A histidine stands on a strand of the target, a PDZ/DHR/GLGF domain protein from Protostomia, among threonine, glutamine and aliphatic side chains, with glutamates on the same surface. The binder is a nanobody (VHH), and each design makes one edit to the best design so far. Every structure here is computed, and what is said about binding is inferred from those predictions, with nothing measured.

Target sequence: MIREYRMKHFKSTKNPVTWQTSADQRRLIGHMVLHKTENSISGGPGLKVAGGRRSDNGRLGAFITCVKPGSVADTIGRLKAGDEVLEWNGQVLQNATFEQVYEIISASKHESQVEIIVSRPSKLVVQ

Starting nanobody: EVQLVESGGGVVQPGGSLRLSCVASRINLGNYPNAWYRQTPGNQRDWLATIPPRGITSYADSVKGRFTVSRDNAKNTVYLQMNSLRPEDTALYYCRDIVNRYWGQGTLVTVSS

Residues are numbered sequentially along each chain, without an antibody numbering scheme.

## Design 1: V99H

V99H, in the binder's CDR3, is expected to hurt. The starting nanobody cannot be placed reliably on the target, and exchanging its small, branched valine for a polar ring does not change that. There are no dependable contacts to explain the loss, and V99 stays.

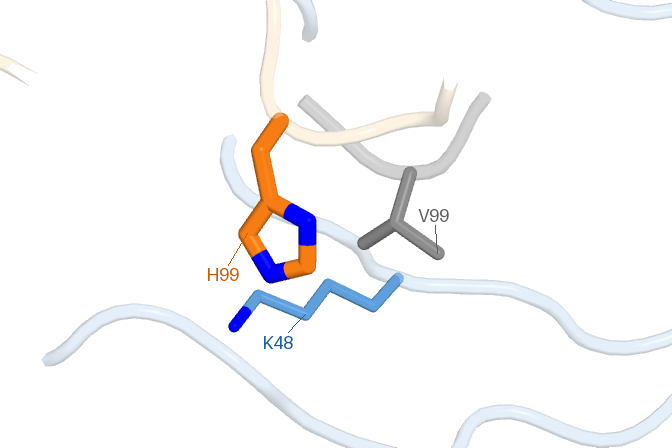
V99H near target K48, with the old binder laid onto the new pose, the old side chain in gray, the new one in orange and the target in blue. These views use one predicted model apiece and draw its polar contacts as dashes; the text goes by what most predictions agree on, which may be fewer bonds.

## Design 2: I98F

I98F, next door in CDR3, leaves predicted binding about the same. Phenylalanine keeps the position hydrophobic while making it larger and flatter, but the pose is uncertain with either residue. The starting nanobody remains the best design so far.

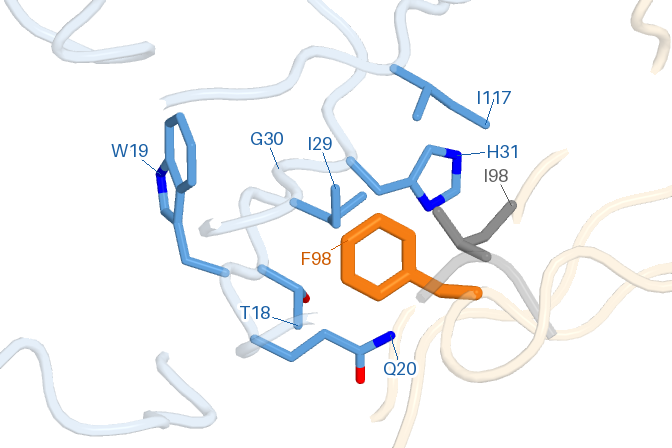
I98F with target residues including T18, Q20, I29 and H31.

## Design 3: V99S

V99S is predicted to be harmless, though it brings no gain. Serine puts a small hydroxyl group into CDR3, and the binder still has no settled position. Without a defined interface, this tolerance says little about what the site prefers. The edit is not kept.

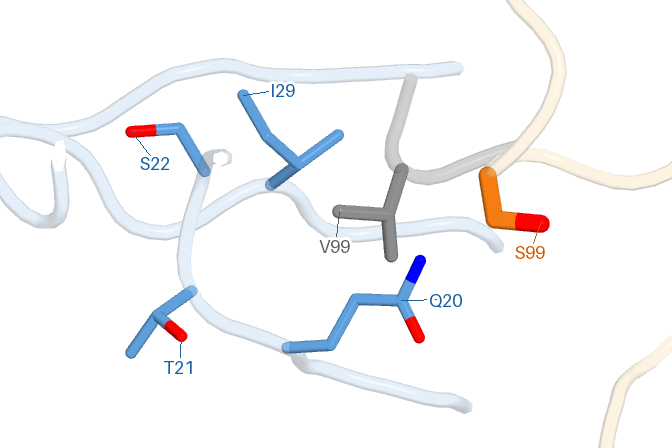
V99S with target Q20, T21, S22 and I29.

## Design 4: P52N

P52N, in CDR2, gives a large predicted gain. The binder now takes a well-defined pose, with N52 resting against P16 in a target loop. Proline restricts the backbone and has no amide hydrogen to donate, so replacing it may let CDR2 adopt a shape that suits the target. The new contact alone seems too modest to account for so large a change. This becomes the best design so far.

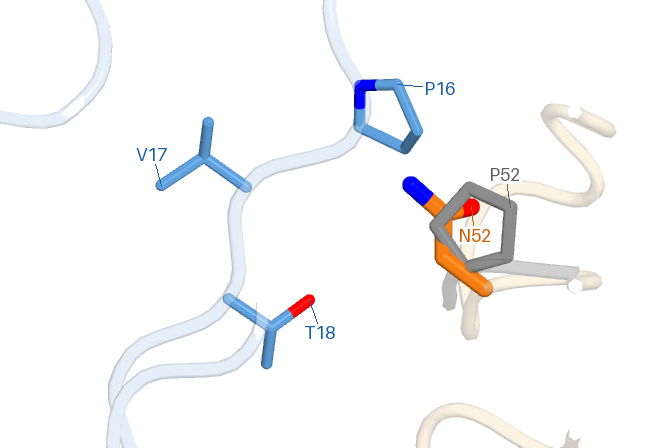
P52N with target P16, V17 and T18.

## Design 5: R54S

With R54S, also in CDR2, predicted binding is stronger. Neither arginine nor serine makes a lasting contact with the target, so the contacts do not explain the gain. One possibility is that removing a long, positive side chain eases the approach to the loop carrying target K14. R54S is carried forward with P52N.

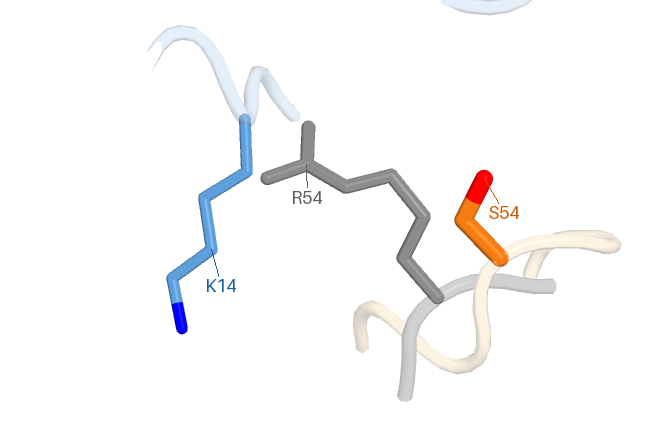
R54S with target K14.

## Design 6: P53I

P53I, between the two retained CDR2 edits, is a predicted loss. The proline only grazes target T18, and isoleucine brushes T18 and Q20 without settling against either. The edit probably gives up useful loop rigidity for little extra packing. Neighbouring prolines can evidently play different roles, and P53 stays.

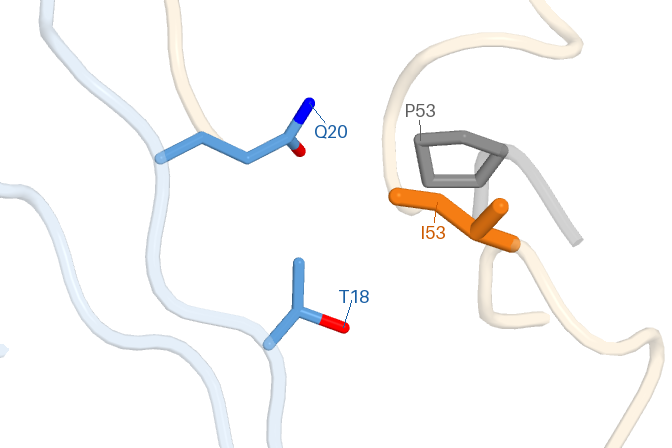
P53I with target T18 and Q20.

## Design 7: V99I

V99I, in CDR3, is expected to help. Valine lies against target Q20, S22 and I29, while isoleucine keeps Q20 and I29 and lets go of S22. Since it finds no new partner, the gain may come from a closer fit, with the extra carbon filling space beside the hydrophobic I29 and the stem of Q20. The edit joins the best design so far.

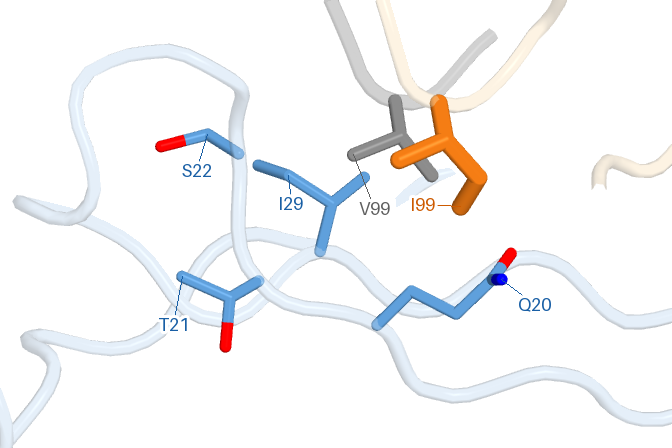
V99I with target Q20, T21, S22 and I29.

## Design 8: N34Q

Predicted binding is weaker with N34Q, in CDR1. Neither amide side chain engages the target consistently, but other contacts change: binder N100 gains a hydrogen bond to the backbone of target A23, and binder P33 comes away from target H31. The longer side chain may disturb how CDR1 is held, at a cost that the new bond does not repay. N34 is retained.

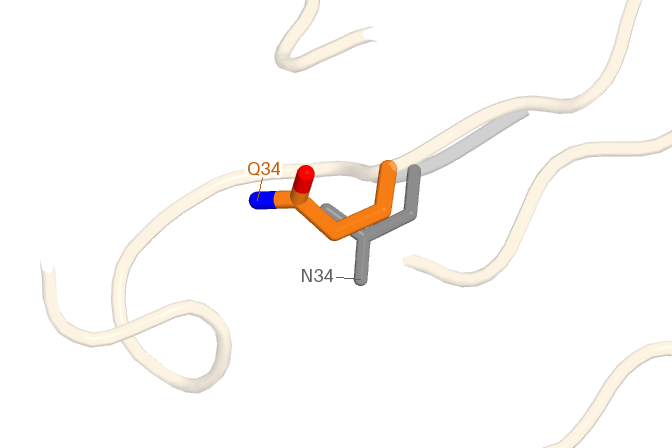
N34Q, with no target residue near enough to be drawn.

## Design 9: R101Y

R101Y, in CDR3, is predicted to be harmful. Arginine makes only glancing contact with target L86, E87 and Q94, and tyrosine holds on to none of them. A flexible, positive side chain near the negative E87 plausibly contributes even without tight packing, in a way that a neutral ring cannot. R101 stays.

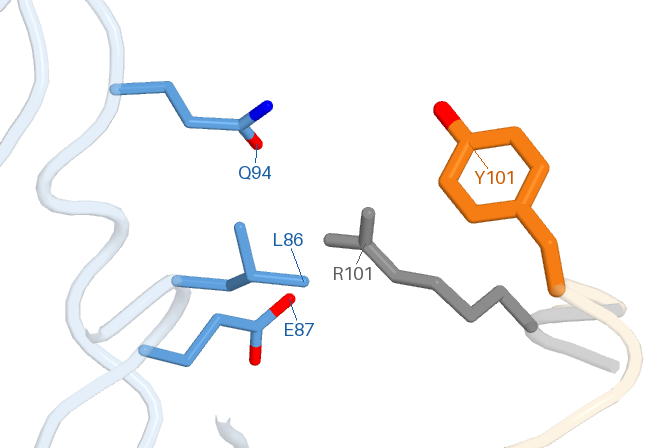
R101Y with target L86, E87 and Q94.

## Design 10: I56D

I56D, in CDR2, brings a predicted loss. Isoleucine lies along the target loop at K14, N15 and P16, and aspartate trades that packing for a salt bridge with K14. Charged groups on a surface are already well satisfied by water, so the pair probably returns less than the nonpolar contact it replaces. The edit is dropped.

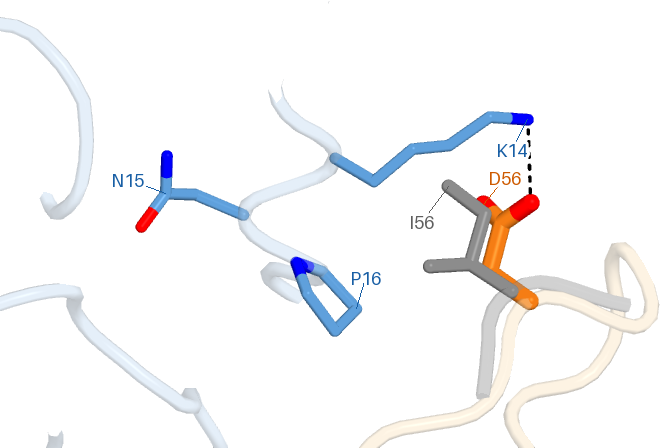
I56D with target K14, N15 and P16.

## Design 11: S58V

S58V, further along CDR2, is expected to hurt badly. Serine sits against target V33, whereas valine meets target P16. Binder W47 also loses its backbone-to-backbone hydrogen bond with target N89, and binder I56 parts from target K14. These wider losses suggest that a branched side chain is hard to accommodate here and pushes nearby parts of the interface out of place. S58 is kept.

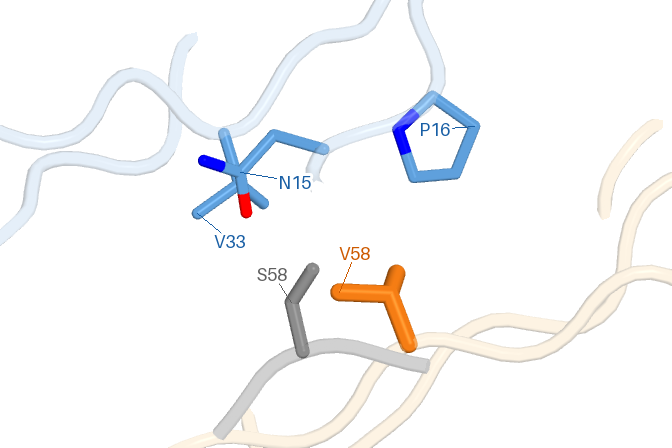
S58V with target N15, P16 and V33.

## Design 12: Y32D

Y32D, in CDR1, makes predicted binding much weaker. Tyrosine leans on target Q20, while aspartate forms a salt bridge with target R78 instead, and binder I56 loses its contact with target P16. A short, charged side chain probably cannot replace the broad surface of the ring. As with I56D, a new salt bridge accompanies a poorer prediction, and the best design so far is unchanged.

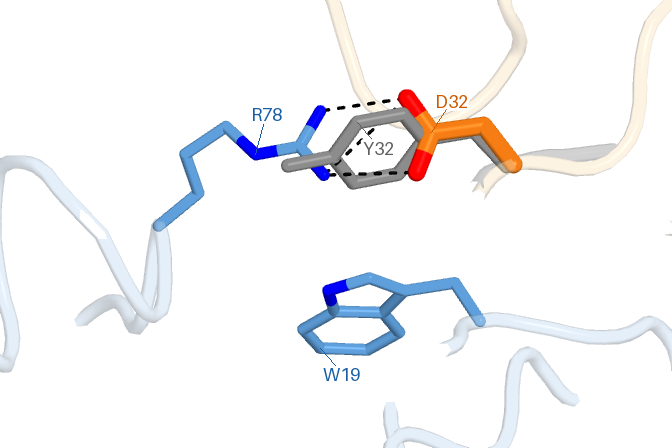
Y32D with target W19 and R78, the old binder laid onto the new pose.

## Design 13: P33L

P33L, in CDR1, is predicted to be helpful. Leucine keeps the proline's packing against target T18 and H31, and its backbone adds a hydrogen bond to target Q20. Removing the proline ring frees a backbone amide and loosens the loop, either of which could allow that bond.

The pose also shifts. Binder Y32 now meets target A23, binder W47 reaches target H31, and binder P53 settles against target Q20. In exchange, binder Y37 leaves target G90, and binder Q44 loses both its packing with target Q91 and its hydrogen bond to the backbone of target V92. Closer engagement around Q20 and H31 appears to outweigh those framework contacts. P33L is carried forward.

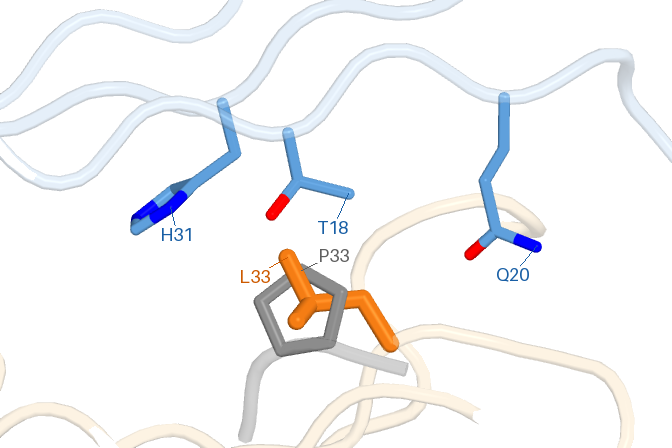
P33L with target T18, Q20 and H31.

## Design 14: Y32L

A predicted loss follows from Y32L, in CDR1. Tyrosine rests on target A23 in the shifted pose, but leucine only skims target Q20. The hydrogen bond from the binder's L33 backbone to Q20 disappears, as does the one from binder N100 to the A23 backbone. New packing of binder Q44 with target Q91 and of binder R101 with target E87 does not compensate. With both aspartate and leucine faring worse, the position seems to need the shape or reach of tyrosine, beyond simple hydrophobicity. Y32 stays.

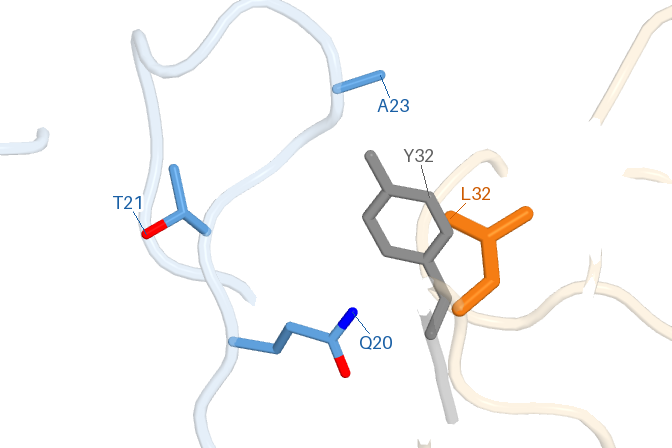
Y32L with target Q20, T21 and A23.

## Design 15: L33W

L33W, in CDR1, is a large predicted loss. Tryptophan keeps target T18 and H31 and spreads onto P16, V17 and M32, but the backbone hydrogen bond to Q20 is gone. The pose moves, so that binder Y37 meets target G90, binder Q44 meets target Q91, and the backbone of binder R45 hydrogen-bonds to Q91. Meanwhile, binder Y32, Y37 and W47 lose their packing with target A23, E115 and H31, respectively. The bulky ring probably wins its own contacts by levering the rest of the binder out of a better arrangement. L33 is retained.

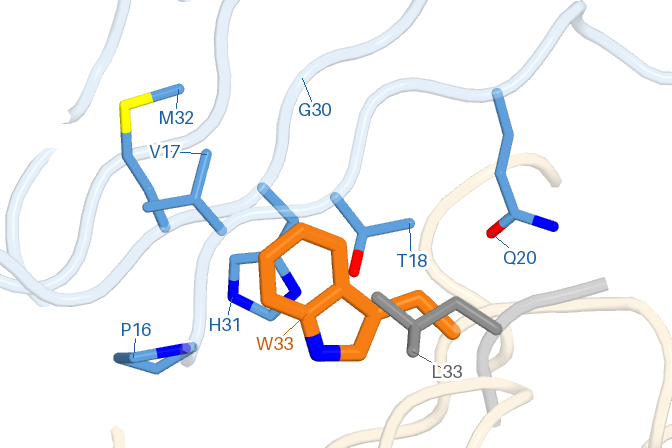
L33W with target residues including P16, V17, T18, Q20, H31 and M32.

## Design 16: I99W

I99W, in CDR3, is predicted to be very harmful. Isoleucine fits against target Q20 and I29, whereas with tryptophan the binder no longer has a reliable pose, so there are no new contacts to read. The space is probably unsuited to a large, rigid ring. That agrees with the loss from histidine here, although that comparison involves uncertain poses. The edit is not kept.

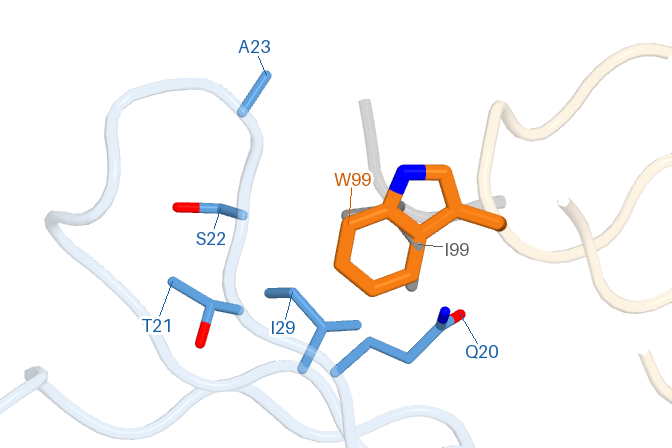
I99W with target Q20, T21, S22, A23 and I29.

## The best design overall

Design 13 is the best overall, combining P33L, P52N, R54S and V99I. Its predicted binding is far stronger than that of the starting nanobody, and its interface is modelled with confidence.

Final sequence: EVQLVESGGGVVQPGGSLRLSCVASRINLGNYLNAWYRQTPGNQRDWLATINPSGITSYADSVKGRFTVSRDNAKNTVYLQMNSLRPEDTALYYCRDIINRYWGQGTLVTVSS

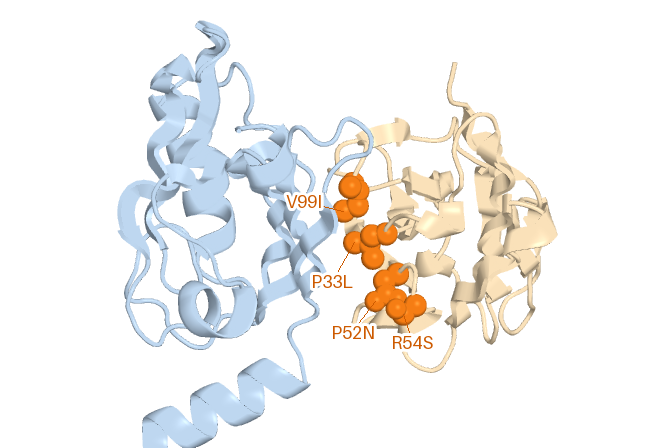
The whole final complex, with the target in pale blue, the binder in pale orange and the side chains that differ from the start as orange spheres.

## What this target wants from a binder

The predictions favor a binder that covers the strands around target H31 and Q20 with well-fitted nonpolar side chains. Binder L33, W47 and I98 gather at H31, and W47 also covers target V33 and E115. Binder P53 and I99 lie against Q20, which hydrogen-bonds to the binder backbone at N31 and L33. Target A23 is held by the ring of binder Y32 and by a hydrogen bond from binder N100. The acidic residues take polar partners: binder Y37 hydrogen-bonds to target E115, while binder R96 and R101 form salt bridges with target E87. Several of these roles, including those of binder Y37, W47 and R96, rest on the modelled contacts alone, since no edit tests them.

On the binder, the favored choices are medium-sized aliphatic side chains at 33 and 99, tyrosine at 32 and arginine at 101. CDR2 does best with asparagine in place of proline at 52, proline kept at 53, isoleucine at 56 and a small serine at 58. Serine at 54 and asparagine at 34 are also preferred, apparently for indirect reasons.

The predictions argue against tryptophan at binder positions 33 and 99, branching at 58, and trading the packing at 32 or 56 for an aspartate salt bridge. They favor edits that preserve the fit of the whole interface, even over those that give the edited residue more to touch.